The target is a prophage protein from Enterobacteriaceae, and the binder is a nanobody, a single antibody domain that grips mostly through three loops, CDR1 to CDR3. Both chains are numbered sequentially as shown, so the nanobody positions do not follow an antibody numbering scheme.

Target sequence: MRDDRFNSLKQEFSGVPDDAADALSSISEIMRVAFFFLCTDERRDTGLNILDIAANYADFVTEAVLRKTTDGD

Starting nanobody, the first reference: QVQLVETGGGLVQPGGSLKLSCAASGSISSLLSVGWYRQAPGKQRELVATMTGRGVIISEDSVKGRFTISRDNAKNTVYLQMNSLKPEDTAVYYCNAIEYDGTYPEYWGQGTQVTVSS

Modelled complex:
Amino acid sequence: MRDDRFNSLKQEFSGVPDDAADALSSISEIMRVAFFFLCTDERRDTGLNILDIAANYADFVTEAVLRKTTDGD
Amino acid sequence: QVQLVETGGGLVQPGGSLKLSCAASGSISSLLSVGWYRQAPGKQRELVATMTGRGVIISEDSVKGRFTISRDNAKNTVYLQMNSLKPEDTAVYYCNAIEYDGTYPEYWGQGTQVTVSS
Repeated sequence: MRDDRFNSLKQEFSGVPDDAADALSSISEIMRVAFFFLCTDERRDTGLNILDIAANYADFVTEAVLRKTTDGD
Repeated sequence: QVQLVETGGGLVQPGGSLKLSCAASGSISSLLSVGWYRQAPGKQRELVATMTGRGVIISEDSVKGRFTISRDNAKNTVYLQMNSLKPEDTAVYYCNAIEYDGTYPEYWGQGTQVTVSS
């Protein structure tokens, strides 16, 4: 992942968990919100946008974890 | 059975600020989400900003950087700080909650009018 994209995601998800266990719980919660909206005809586009947020959060956490394990020596 | 009561609406000049409050009858941190929608005349009700039980914020792009959603779990209250208000922000603002259970019950407040006009 490019540093500018990672920094943008970091800003978007500031104040939320970036450890894997808490982040998975938050992603699950966002996906349930997205599913609720996708099942409502007039809110379908909003549901798709929320699902994209869940995917970007997963990308952010994955990259944050990888940077912690590959940074150093 | 969650009751939601909005306060803080009113008339404000362009560039002004308002803070909306939504008092909930129960714990807001146990809800799937709690947040704000708006409906302008002749338009569909649209999401403005919502916060999940774990604190994840979902906002419409047109309000990012201008509107800030926050909460006080001890008071079971959700806030919408609206800055740099524009005439296109004129709408009825509704508090909305979704319970975290198998049927996802949805609750709405009565709405509070926000009017941005010179």

Every structure and every binding outcome described here was computed, not measured.

The first mutation was I57F, in CDR2 of the nanobody. Against the reference, the I57F mutant was predicted to tie on affinity, so the reference stayed as it was. I57 had no steady contact with the target, and neither did F57. The larger aromatic ring probably changed little because, in this pose, it had nothing on the target to press against.

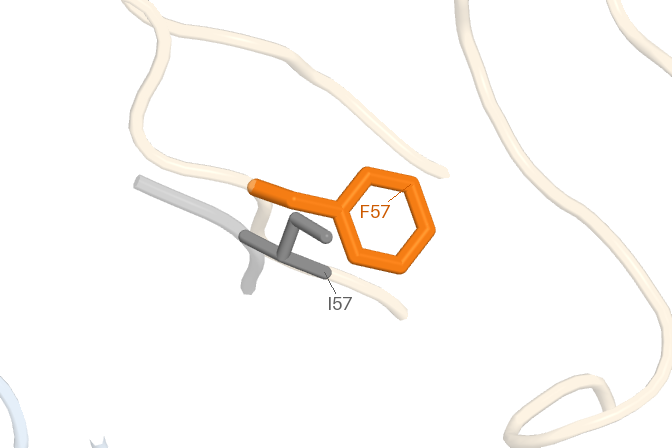
Close-up of I57F, with the old side chain in gray and the new one in orange; no target residue, which would be blue, is close enough to be drawn. The close-ups each come from a single predicted structure, whose polar contacts are dashed; some don't hold up in repeat predictions, and the text doesn't count them.

Next came I58N, one position along in CDR2. The resulting binder was predicted to be as tight as the reference, which was kept. I58 had packed against I50 on a target helix. N58 still touched I50 and reached I53 as well, while the binder's S33 picked up a contact with the target's V33. Asparagine is polar and usually a poorer partner for isoleucines, so the extra contacts may have offset a less suitable side chain.

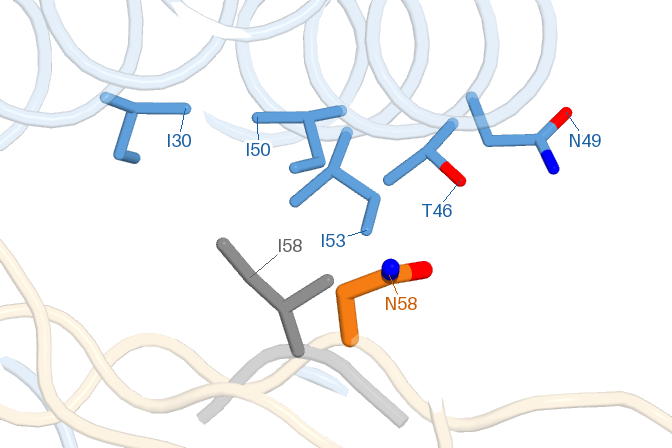
Close-up of I58N, with target residues I30, T46, N49, I50 and I53.

The next mutation was L32W, in CDR1. With it, the binder was expected to end up binding worse, and the reference did not change. L32 had packed on the target's R32 and V33. W32 kept both and added E29, but two CDR3 tyrosines paid for it: Y100 no longer packed on R32, and Y104 no longer packed on F36. A likely reason is size, with the bulky tryptophan disturbing its neighbors more than its own new contact could repay.

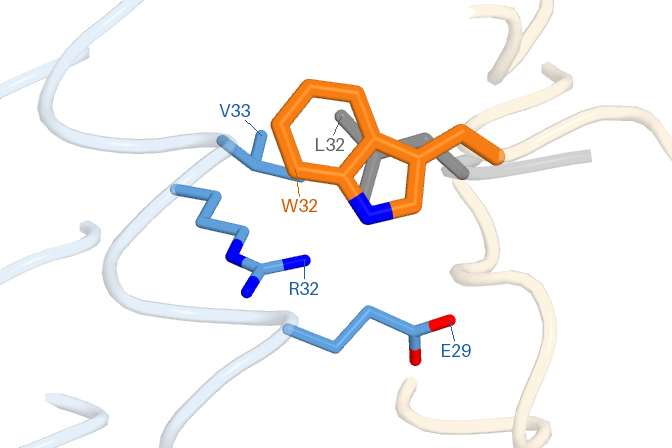
Close-up of L32W, with target residues E29, R32 and V33.

T52N changed a small polar residue in CDR2 to another one. Against the reference, the T52N mutant was predicted to lose on affinity and was set aside. T52 had packed on the target's E29 and hydrogen-bonded to it. The model could not place N52 with any confidence, so its contacts cannot explain the loss. Asparagine could in principle hydrogen-bond too, but it lacks threonine's methyl group, which may matter here.

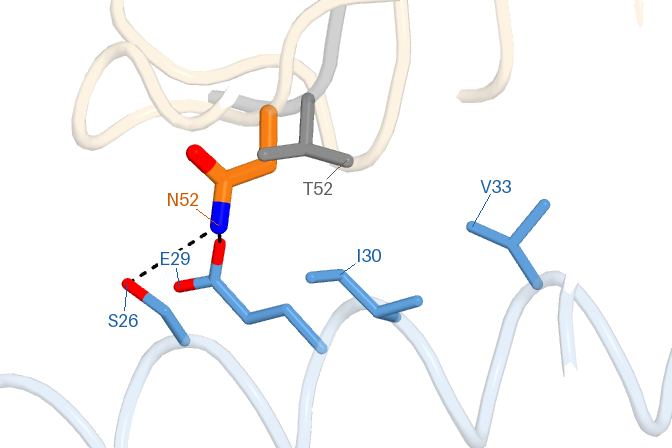
Close-up of T52N, with target residues S26, E29, I30 and V33.

Y100I, in CDR3, replaced an aromatic residue with an aliphatic one. The resulting binder was modelled as being about as tight as the reference, which stayed in place. That is surprising on the contacts alone: Y100 had packed on the target's R32 and hydrogen-bonded to it, whereas I100 made no steady contact with the target at all. Nothing in the listed contacts accounts for the tie.

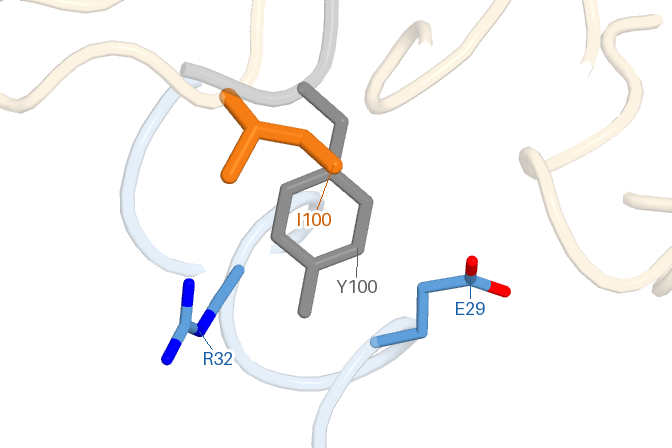
Close-up of Y100I, with target residues E29 and R32.

Two CDR2 mutations were then made together, R54Y/G55V. With both in place, the binder was predicted to bind better, and this double mutant became the new reference. R54 had packed on the target's S25 and E29, with its backbone hydrogen-bonded to E29. Y54 instead packed on V16 and P17, in a target loop. G55 had touched nothing steadily, while V55 packed on I30 and Y57. The rest of CDR2 shifted too: T52 gained I30 and V33, and I57 gained I50, while the hydrogen bonds to E29 from T52 and from the backbone of G53 were lost, as was V56's contact with I30. Trading polar contacts for hydrophobic ones probably helped, but this mutant cannot show which mutation mattered more.

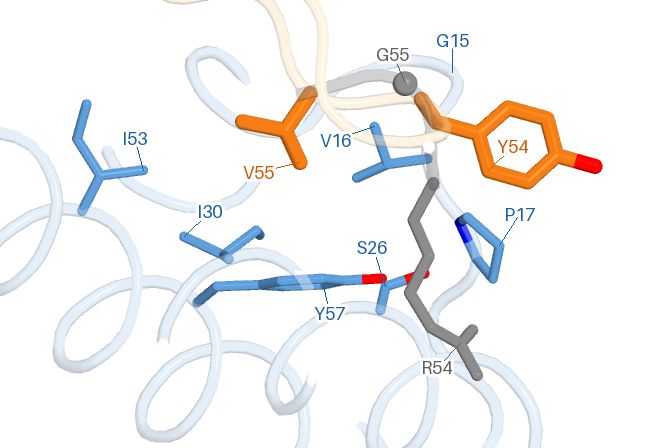
Close-up of R54Y/G55V, with the old binder laid onto the new pose and target residues G15, V16, P17, S26, I30, I53 and Y57.

T52Y put a large aromatic ring where the reference had a small threonine, now packed on the target's E29, I30 and V33. Against the reference, the T52Y mutant was predicted to lose heavily on affinity, and it was dropped. Y52 had no reliable placement, so its contacts are unknown. Size is the plainest suspect: tyrosine is much bulkier than threonine, and there may be no room for it.

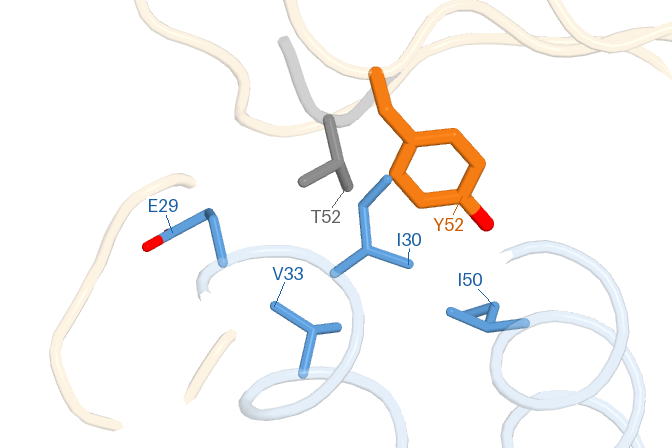
Close-up of T52Y, with target residues E29, I30, V33 and I50.

Y104L swapped a CDR3 tyrosine for leucine. The resulting binder was predicted to be looser than the reference, which was retained. Y104 had packed on the target's R32, F35 and F36, and its side chain had hydrogen-bonded to the backbone of R32. L104 kept only F36. New contacts from S33 to the target's V33 and from L47 to T46 did not make up the difference, and L32 lost its packing on R32. Leucine has neither an aromatic ring nor a hydroxyl group, which fits the contacts that disappeared.

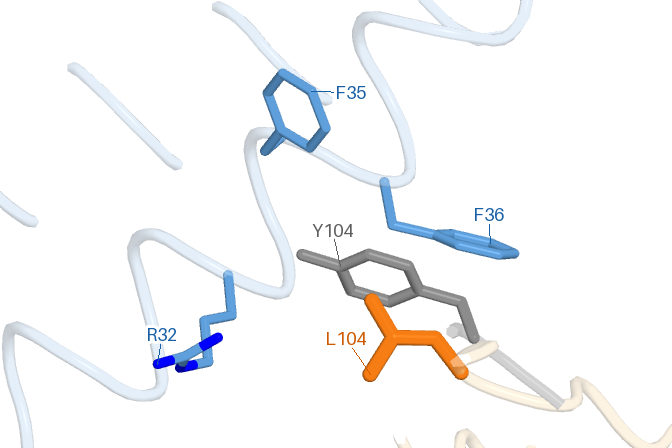
Close-up of Y104L, with target residues R32, F35 and F36.

Y100D returned to the CDR3 position where isoleucine had been tried, this time with an acidic residue. The binder was expected to end up binding worse, and the reference was unchanged. D100 formed a salt bridge with the target's R32 in place of the tyrosine's hydrogen bond and packing. S33 gained V33, but Y54 lost V16 and Y104 lost F35. Opposite charges attract, so the new pairing looks sensible in isolation. It was evidently not enough in the model, perhaps because packing was lost elsewhere.

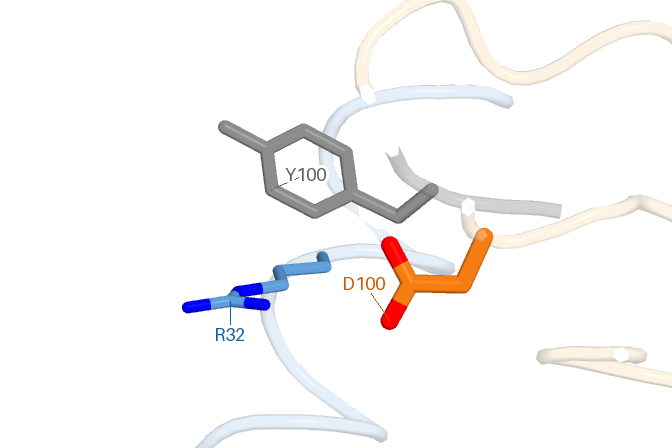
Close-up of Y100D, with target residue R32.

I57F was then tested again, now alongside Y54 and V55. Against the reference, the I57F mutant was predicted to win on affinity, and it became the new reference. I57 had by this point been packing on I50 and I53 of the target. F57 held both and added T46 and N49, and S33 gained a contact with V33. In the starting nanobody the same mutation had touched nothing; here the larger hydrophobic ring had a surface to cover, which probably explains the different result.

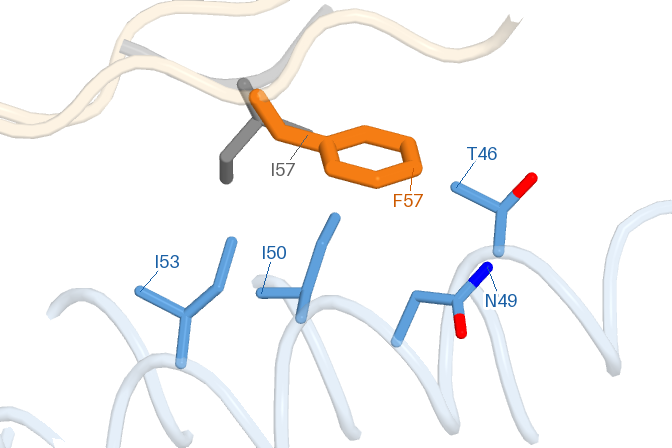
Close-up of I57F in the updated reference, with target residues T46, N49, I50 and I53.

Y54R put arginine back at position 54 while leaving V55 and F57 in place. The resulting binder was predicted to be about as tight as the reference, which was kept. Y54 had packed on V16 and P17 in the target loop. R54 gave up that packing, but its side chain hydrogen-bonded to the backbone of the neighboring G15. One polar contact may have roughly compensated for the lost hydrophobic ones.

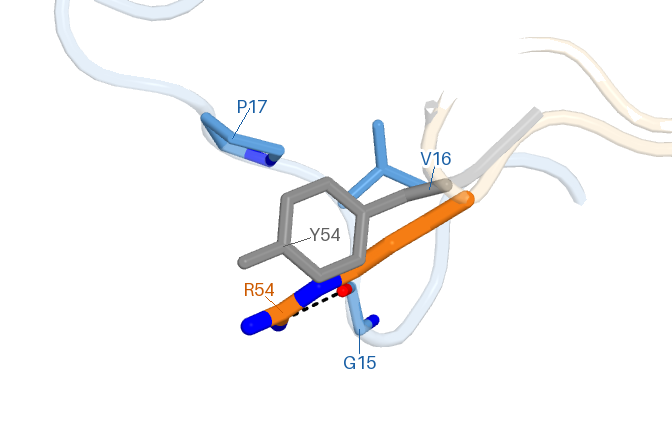
Close-up of Y54R, with target residues G15, V16 and P17.

F57Y added a hydroxyl group to the phenylalanine in CDR2. The binder was predicted to bind about as well as before, so the reference stood. Y57 kept all of F57's packing, on T46, N49, I50 and I53, and added a hydrogen bond to N49. The shared aromatic ring probably does most of the work, with the extra hydrogen bond bringing no clear predicted benefit.

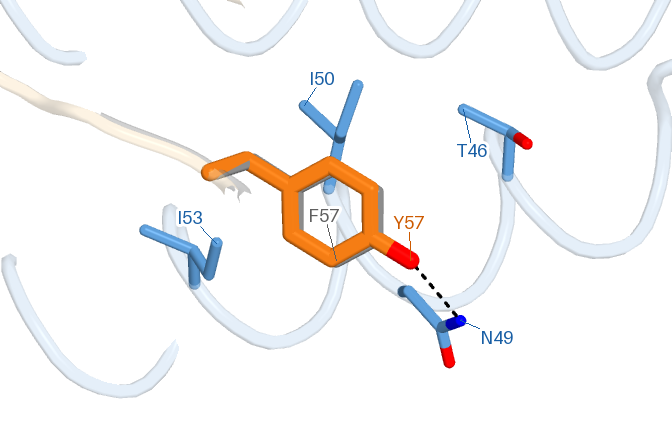
Close-up of F57Y, with target residues T46, N49, I50 and I53.

Y104L was also repeated, now with F57 present. Against the reference, the Y104L mutant was predicted to lose on affinity, and it was not carried forward. The change in contacts was the same as before: Y104's packing on R32 and F35 and its hydrogen bond to the backbone of R32 disappeared, leaving L104 on F36 alone. The smaller, non-aromatic side chain again seems to cover too little of this part of the target.

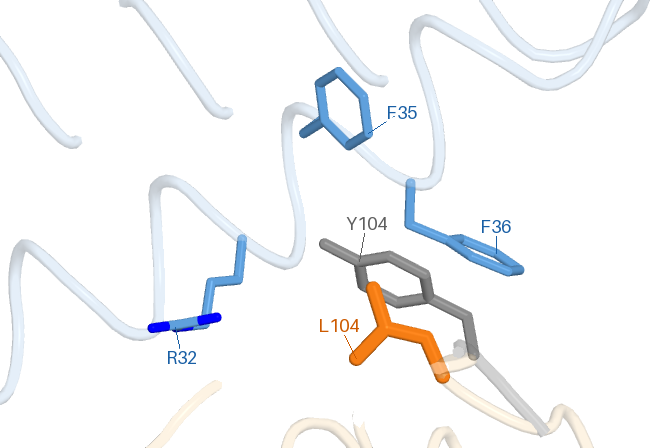
Close-up of Y104L in the updated reference, with target residues R32, F35 and F36.

G53R gave a long, positively charged side chain to a CDR2 position that had none. The resulting binder was predicted to be tighter than the reference and took its place. G53 had no steady contact with the target. R53 packed on E29, formed a salt bridge with it and hydrogen-bonded to S25. Contacts from S33 and T52 to the target's V33 were lost. Pairing a positive charge with the acidic E29 is the likeliest source of the gain.

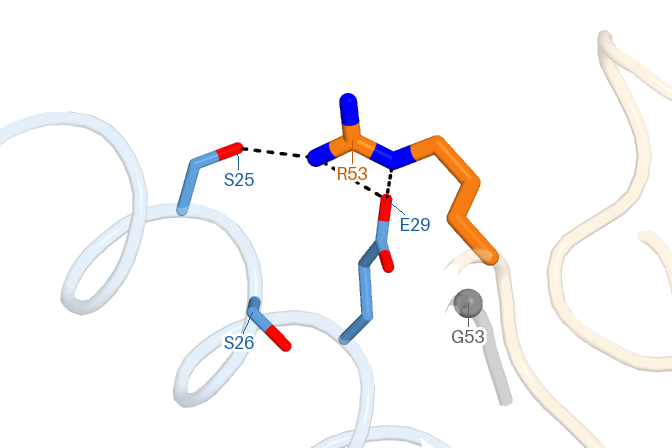
Close-up of G53R, with target residues S25, S26 and E29.

R53L/Y54L replaced two neighboring CDR2 residues with leucine. With both mutations, the binder was predicted to end up binding far worse, and the reference was left alone. L53 made only a glancing contact with E29, losing the salt bridge and the hydrogen bond to S25. L54 still packed on P17 but no longer on V16. An uncharged leucine cannot pair with E29 as arginine does, which probably contributed, though the two mutations were not separated.

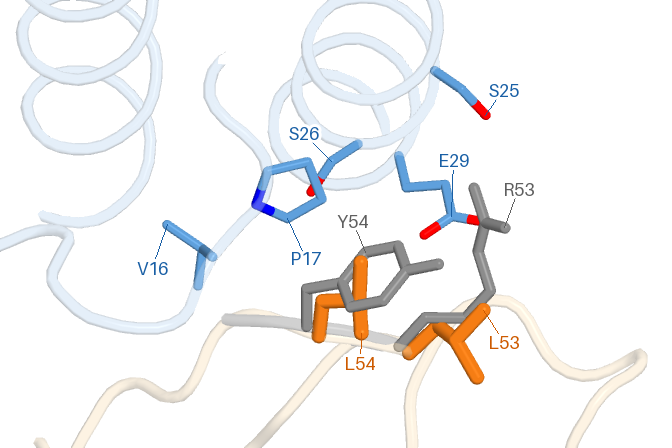
Close-up of R53L/Y54L, with target residues V16, P17, S25, S26 and E29.

L32F tried a smaller aromatic residue than tryptophan in CDR1. Against the reference, the L32F mutant was predicted to lose on affinity, and the reference stayed. L32 had been packing on E29, R32 and V33 of the target. F32 kept R32 and V33 but not E29, and Y104 lost its packing on R32. As with tryptophan, a bulkier ring at this position seems to unsettle the CDR3 tyrosine.

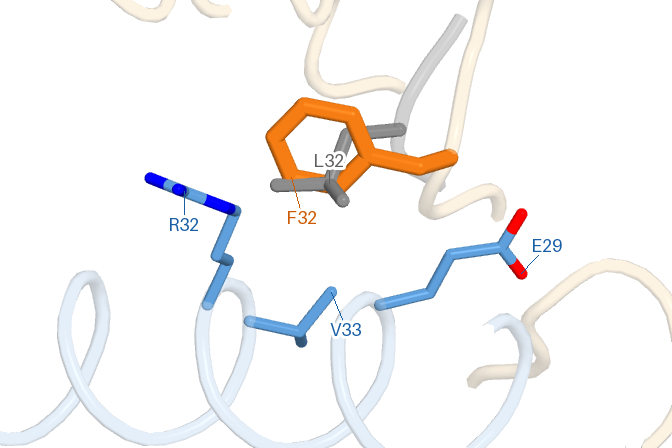
Close-up of L32F, with target residues E29, R32 and V33.

The best design overall was therefore the G53R mutant, which also carries R54Y, G55V and I57F. It was predicted to bind far better than the starting nanobody, with a confidently modelled interface.

Final nanobody: QVQLVETGGGLVQPGGSLKLSCAASGSISSLLSVGWYRQAPGKQRELVATMTRYVVFISEDSVKGRFTISRDNAKNTVYLQMNSLKPEDTAVYYCNAIEYDGTYPEYWGQGTQVTVSS

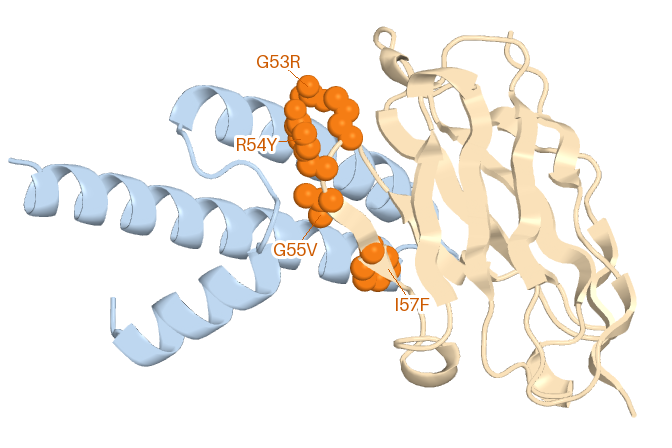
The whole final complex, with the target in pale blue, the binder in pale orange and the side chains that differ from the start as orange spheres.

For this target, the predictions favor a CDR2 that combines hydrophobic cover with one well-placed positive charge. Position 57 wants an aromatic ring, phenylalanine or tyrosine, over T46, N49, I50 and I53, but the benefit appeared only once Y54 and V55 were present. Position 53 suits arginine, which can pair with E29. V55 covers I30 and Y57, though its value was never separated from that of Y54, and arginine did about as well as tyrosine at 54 when tested later. Position 52 favors a small threonine: asparagine was predicted to be worse and tyrosine far worse.

Around R32, V33, F35 and F36, the predictions favor leucine at position 32 and tyrosine at 104. Aromatic replacements at 32 and leucine at 104 are best avoided. Position 100 is less clear, since isoleucine tied in the starting nanobody while aspartate lost in a later one; tyrosine remains the safer choice. Position 58 tolerated asparagine, at least in the starting nanobody. Y37, L47, I98 and E106 also touch the target in the final model, with E106 forming a salt bridge to R43, but none of them was mutated, so their importance remains untested.

The broader lesson is that a new contact is not a gain by itself. Tryptophan at 32 and aspartate at 100 each made one, yet both were predicted to bind worse as contacts elsewhere fell away. A mutation that does nothing in one design can also be worth retrying after its neighbors change, as I57F was.